The surface this helical minibinder covers is a patchwork of strands, loops and helices, partly nonpolar and partly charged, on bacterial acetyl-CoA carboxylase carboxyl transferase subunit beta. All structures and outcomes here are model predictions, plausible but untested by experiment.

Target: MEGSVPRTIQAACAVIQREDGAILMVKRLNPPEAGLWSVPGGKVDPGESLRDAAAREAFEETGLRVEVGQRLWTAQLAWDDDIVYELHDFAASPIGGVLQAGDDAAEVRWVPADQISSMPLVAALLDHLRAAGLAPRR

Starting binder: QDEDEERLRRQYRYTYAQQLRNMLAYLRRLREYYGDDDPDLDRLIEQAAAFRDALVSGADMSLEEIRERYSEIVRAFARVVERYRRRRRRRQ

The two are predicted to dock like this:
């Protein structure tokens, strides 16, 4: 019965920024966004806060431990005819760990802010980064 | 150089077409489930379907055009989804 009702599932993402302004990007391994670059993130586990989910996903996907700051924006991603994900993107700073691509990432990379617009990014990410002041406008 | 740009265009066409398919499936489910006359929802479905058809058929579009048109649809999708979420919360 629940499968017939349109649902929203919560997800959290970390926009990890280094002191020089570079943003940590993850090249997606799996469809539908395989080969596109995004920020670390995933579904919120039962009983987990959005901020804890952002930090956990950052570690799982990139090997970095982060301090999670304020929420920068929300976005919606259609998954199927029943499910849309509501993505909560938080500012984050690296505080430890060793950079390493996780299971569902083909590659992880620090991308300078002025090079982000030349990357094949997932939908609308560039617009959000620009609005948040994390990538140059234009 | 031209080979890299063409590869990126094909990647965007494939990926965005897949995302639009998911989006259309969800939007059509919203229309079916709530059953309202919703011109904005109907218009978005038409626009998303037309854009997906253009991507799949290989219509001549630059990388910037593909990205820009997709971003417009994603923004409209977010507004529609949020409107129906608020309506659902009020009924509960």

Each mutant carries swaps in the binder and is compared with the running best, initially this starting design.

## Positions 22 and 82

Binder Asn22 lies against target Ala78 and Trp79, while binder Glu82 faces the like-charged target Glu86. What does N22L/E82Q do?

Predicted affinity is higher, and this becomes the running best. Leu22 packs on target Ala78, and Gln82 hydrogen-bonds to target Glu86. Nonpolar packing, relief of repulsion or both may help.

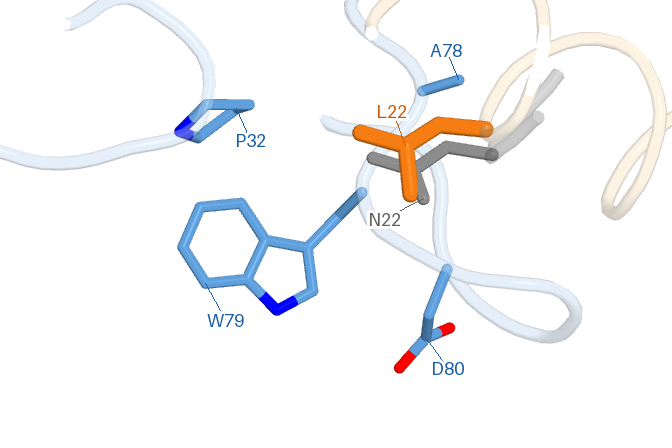
N22L near target Ala78 and Trp79, with the old side chain gray, the new one orange and target residues blue. In every panel, a dashed line is a polar contact in that particular model; some don't hold up in repeat predictions, and the text doesn't count them.

## Positions 82 and 88

What if Q82E/R88A replaces that glutamine and trims an arginine grazing target Pro6 and Arg7?

Predicted affinity hardly moves, so the running best stays. Glu82 again faces target Glu86, and Ala88 makes no lasting contact. The repulsion seems to cost little.

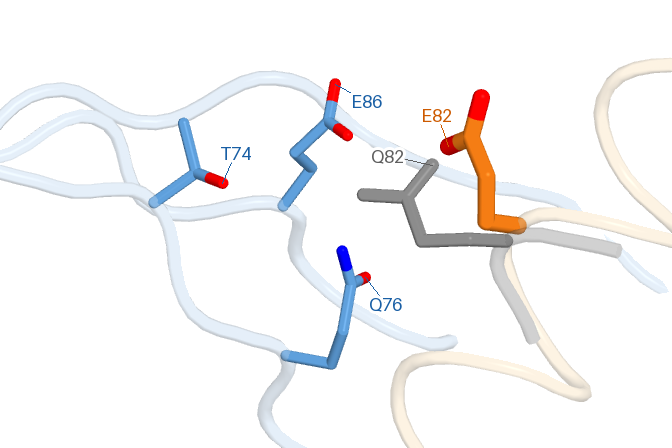
Q82E beside target Gln76 and Glu86.

## Positions 19, 29 and 78

Binder Arg29 salt-bridges target Asp82, packs on Asp81 and hydrogen-bonds to Ser4's backbone. Binder Gln19 and Ala78 only brush the target. How does Q19L/R29L/A78L fare?

Predicted affinity is far lower, and the model cannot place the binder reliably. Leucine cannot reproduce arginine's polar bonds, a plausible cause, though three residues change together.

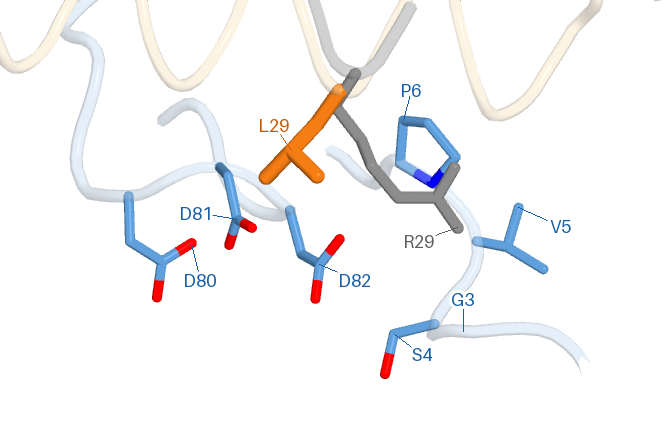
R29L, overlaid on the earlier pose, near target Ser4, Asp81 and Asp82.

## Positions 15 and 19

Binder Thr15 rests on target Leu36, and binder Gln19 skims target Pro32, Glu33, Leu77 and Ala78. What comes of T15L/Q19V?

Much lower predicted affinity, with no dependable binding arrangement. Leucine may crowd target Leu36, or valine may suit its partly polar surroundings poorly.

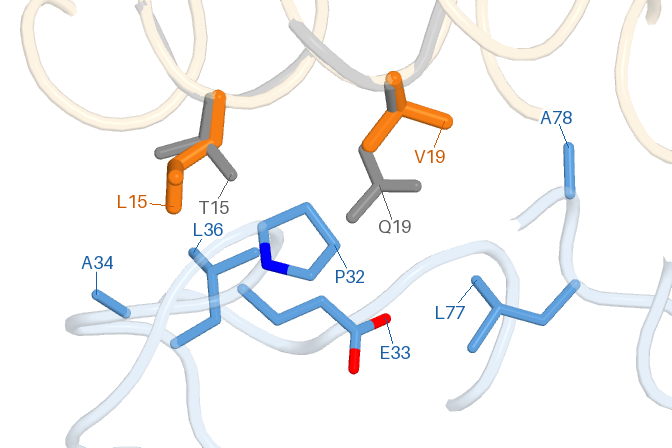
T15L/Q19V, overlaid on the earlier pose, near target Glu33 and Leu36.

## Positions 22 and 88

Binder Leu22 sits on target Ala78, and binder Arg88 lightly meets target Pro6. Where does L22N/R88Y lead?

To lower predicted affinity. Yet Asn22 regains target Trp79 and bonds to Ala78's backbone, while Tyr88 packs on target Val5. Perhaps burying a polar amide costs more than these contacts repay, although the tyrosine could be responsible.

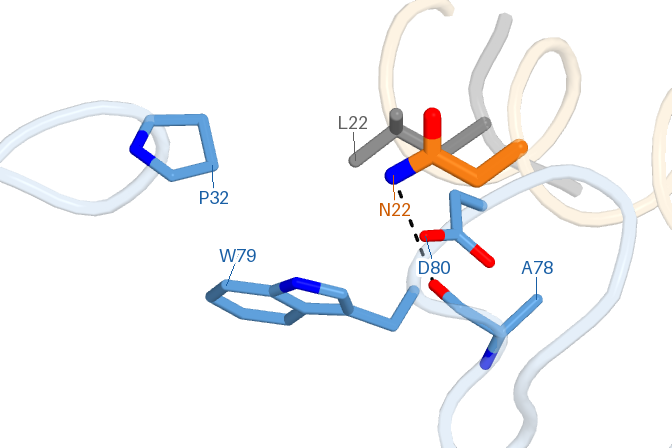
L22N beside target Ala78 and Trp79.

## Positions 19, 22 and 26

Binder Tyr26 spans target Pro6, Asp82, Ile83 and Val84. What happens when Q19K/L22N/Y26I replaces it, the loosely contacting Gln19 and the leucine on target Ala78?

Predicted affinity is sharply lower, despite Lys19 salt-bridging target Glu33 and Asn22 bonding to target backbone. Ile26 reaches only target Pro6 and Asp81, and binder Leu30 and Tyr33 lose that proline. The ring probably organizes this corner.

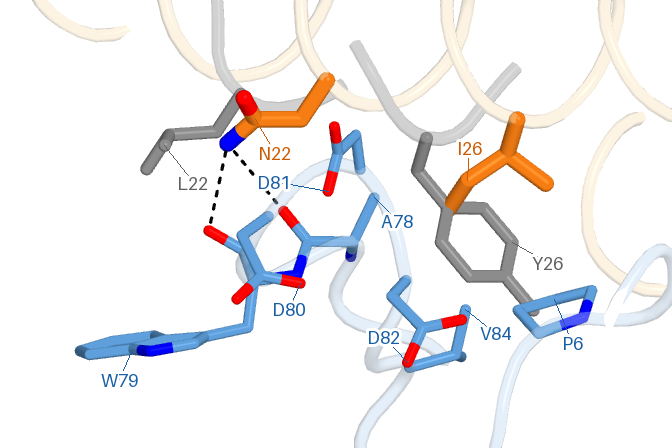
Y26I/L22N near target Pro6, Ala78 and Val84.

## Positions 67 and 78

Binder Arg67 bonds to the backbone of target Ser117, and binder Ala78 grazes target Gln76. Does R67Q/A78S matter?

Predicted affinity is about the same, and neither swap is kept. Gln67 just reaches target Arg138, while Ser78 packs on target Gln76. The lost bond appears dispensable or compensated.

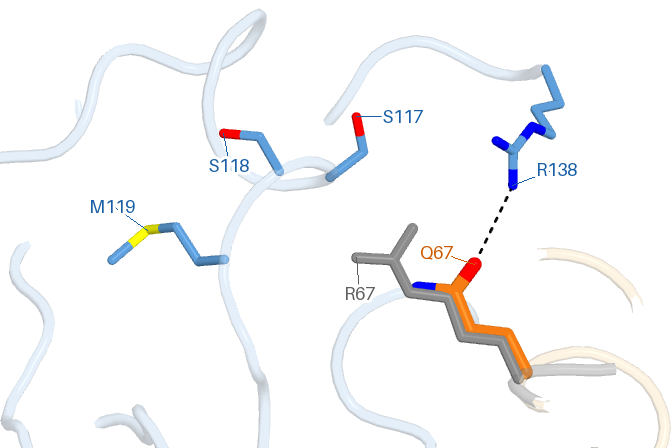
R67Q near target Ser117 and Arg138.

## Positions 8, 12 and 70

Binder Leu8 and Tyr12 pack on target Pro120, with Tyr12 also bonding to the Met119 and Leu121 backbone. Binder Tyr70 covers target Ala123. What follows from L8F/Y12R/Y70K?

The mutant has far lower predicted affinity and an uncertain placement. Two new charges probably sit poorly on this nonpolar stretch, and phenylalanine may crowd it.

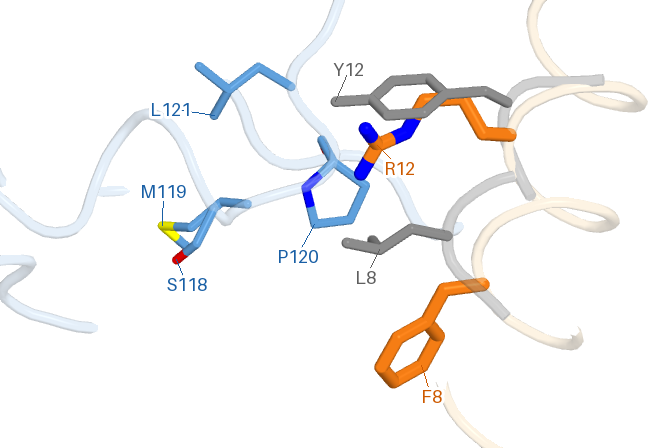
Y12R/L8F, overlaid on the earlier pose, beside target Pro120 and Leu121.

## Positions 19, 78 and 85

Binder Arg85 packs on target Thr8 and salt-bridges Glu86. How about Q19E/A78V/R85N, which also changes two lightly contacting residues?

Predicted affinity ends up much lower. Asn85 bonds to target Thr8 but loses the bridge, Val78 packs on target Gln76, and Glu19 approaches target Glu33. Repulsion, crowding and the lost bridge are all candidate causes.

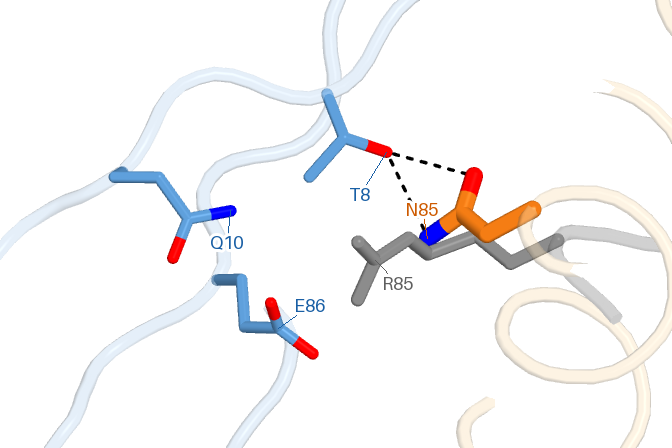
R85N beside target Thr8 and Glu86.

## Positions 25 and 29

Binder Ala25 and Arg29 both touch target Asp81, and the arginine also bonds to target Ser4 and Asp82. What is the effect of A25V/R29K?

Predicted affinity is far lower. Val25 still meets target Asp81, but Lys29 merely rests against Asp82, without either bond. Charge alone may not replace arginine's shape, and branched valine may fit badly.

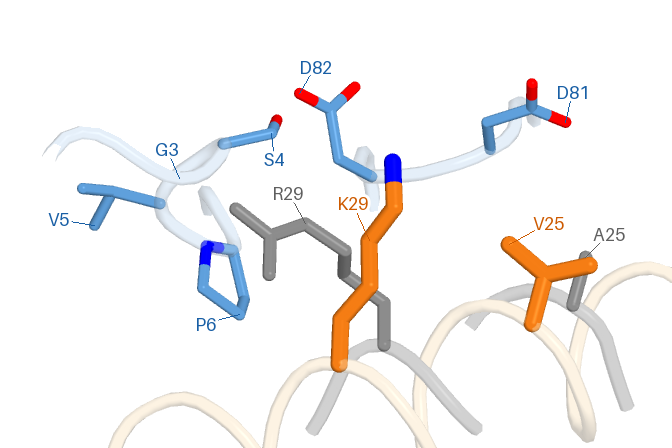
R29K/A25V near target Ser4, Asp81 and Asp82.

## Positions 22, 30 and 81

Binder Leu22 and Leu30 cover target Ala78 and Pro6 respectively, while binder Val81 skims target Gln76 and Val84. How do the larger side chains of L22R/L30F/V81I perform?

They give lower predicted affinity. Arg22 adds target Pro32, Phe30 keeps target Pro6, and Ile81 only grazes target Gln76. Binder Arg29 switches its bridge from target Asp82 to Asp81, so the bulk may disturb the fit.

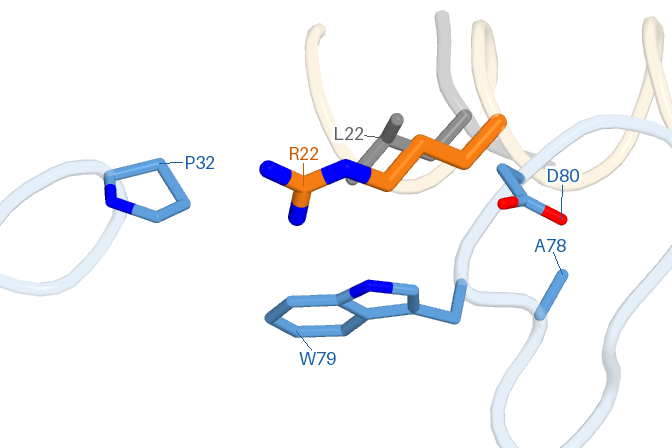
L22R near target Pro32 and Ala78.

## Positions 12, 25 and 85

Y12M/A25K/R85S replaces the tyrosine bonded to target backbone, the alanine on target Asp81 and the arginine bridging target Glu86. What would you expect?

Predicted affinity is essentially unchanged, and the running best stands. Met12 brushes target Pro120 and Leu121, Lys25 packs on target Asp81, and Ser85 bonds to target Thr8. Neither the tyrosine's bonds nor the bridge seems essential, unless lysine compensates near the acidic loop.

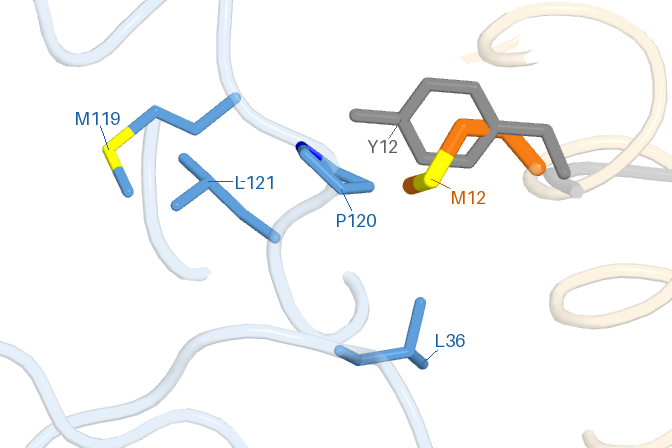
Y12M beside target Pro120 and Leu121.

## Positions 12, 25 and 88

And Y12F/A25V/R88K, which changes that same tyrosine and alanine along with the arginine grazing target Pro6?

Here predicted affinity is much lower. Phe12 packs on target Leu36 and Pro120, Val25 meets target Asp81, and Lys88 holds nothing steadily. Binder Thr15 loses target Leu36, and binder Tyr26 loses target Asp82 and Ile83. Valine, now in two poor mutants, is a suspect: its branching near the backbone may shift the helix.

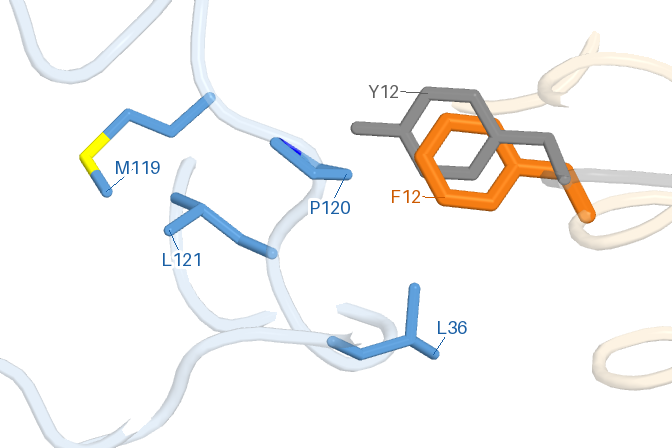
Y12F beside target Leu36 and Pro120.

## Positions 22 and 29

Binder Leu22 lies on target Ala78, and binder Arg29 pairs with target Asp82. What does L22F/R29E bring?

Far lower predicted affinity, and no convincing docked structure. Glutamate would likely repel target Asp81 and Asp82, though phenylalanine's bulk may contribute.

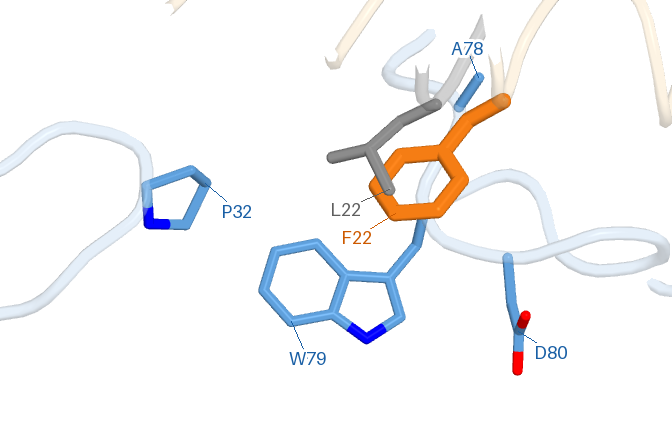
L22F, overlaid on the earlier pose, near target Ala78 and Trp79.

## Positions 64, 68 and 85

Binder Glu64 and Glu68 make no persistent target contact, whereas binder Arg85 engages target Thr8 and Glu86. Do the charge-preserving swaps E64D/E68D/R85K register?

They do: predicted affinity is higher, and all three enter the running best. Asp68 salt-bridges target Arg138, Asp64 just reaches it, and Lys85 keeps the bridge to target Glu86. The shorter acids may position their charges better.

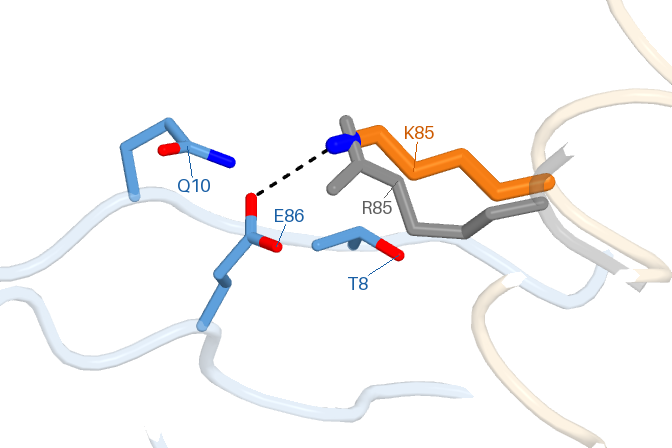
R85K beside target Thr8 and Glu86.

## Positions 30 and 78

Binder Leu30 packs on target Pro6, and binder Ala78 lightly contacts target Gln76. How is L30D/A78Y received?

Predicted affinity is drastically lower, and the binder's position is unresolved. Aspartate is a poor partner for proline's nonpolar ring, and tyrosine may not fit where alanine did.

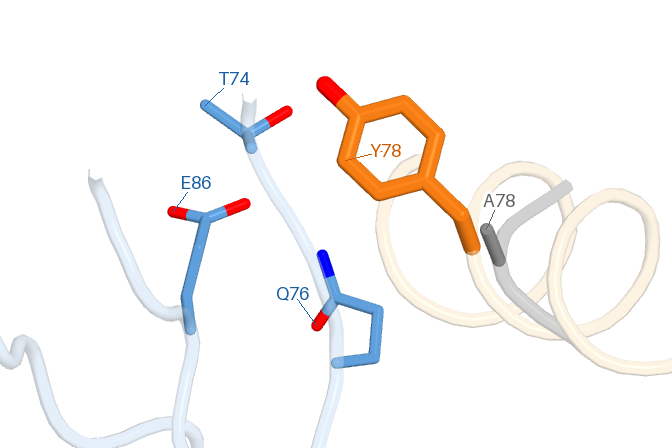
A78Y, overlaid for comparison with alanine, near target Gln76 and Glu86.

## Positions 16, 25 and 62

Binder Tyr16 touches target Ala123, binder Ala25 touches target Asp81, and binder Ser62 sits in a loop without steady target contact. What results from Y16N/A25G/S62T?

Higher predicted affinity, so these swaps are kept. Asn16 and Thr62 make no lasting target contact, and Gly25 only skims target Asp81. The contacts do not explain the gain.

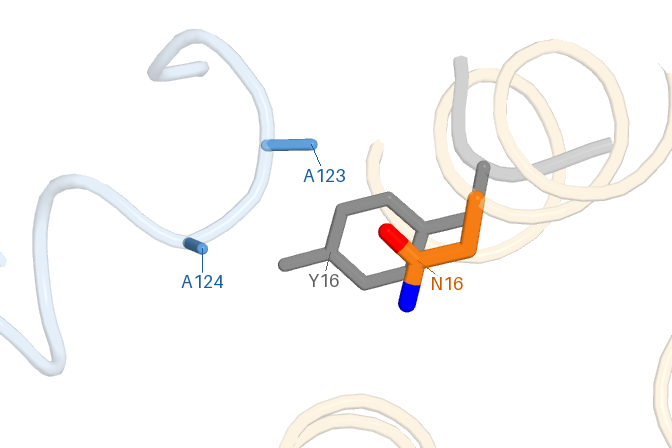
Y16N near target Ala123 and Ala124.

## What the predictions favor

The best design carries Y16N/N22L/A25G/S62T/E64D/E68D/E82Q/R85K, with a confidently modelled interface and far higher predicted affinity than the start.

Final binder: QDEDEERLRRQYRYTNAQQLRLMLGYLRRLREYYGDDDPDLDRLIEQAAAFRDALVSGADMTLDEIRDRYSEIVRAFARVVQRYKRRRRRRQ

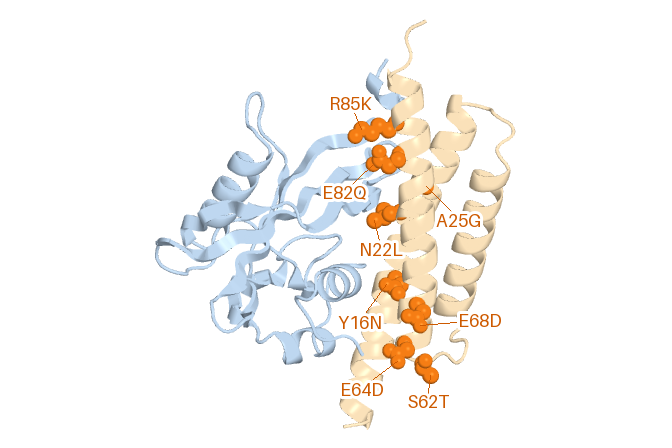
The final complex, with the target pale blue, the binder pale orange and side chains changed from the start as orange spheres.

Since swaps always come in groups, single-position preferences are inferences. On the binder's first helix, the predictions favor Arg29 against target Asp81 and Asp82, aromatic Tyr26 with Leu30 and Tyr33 around target Pro6, and Leu22 on target Ala78. Binder Leu8 and Thr15 cover target Pro120 and Leu36.

On the third helix, binder Tyr70, Val74 and Phe77 supply packing against target Ala123, Ala124 and Val84, respectively. Aspartates at binder positions 64 and 68 both bridge target Arg138 in the final model. Binder Gln82 and Lys85 complement target Glu86, though these positions look more forgiving.

The predictions disfavor replacing binder Arg29, putting charges against nonpolar patches, valine at binder position 25, and anything much larger than serine at binder position 78. Every mutant altering binder Gln19 also has far lower predicted affinity, so even light contacts deserve care.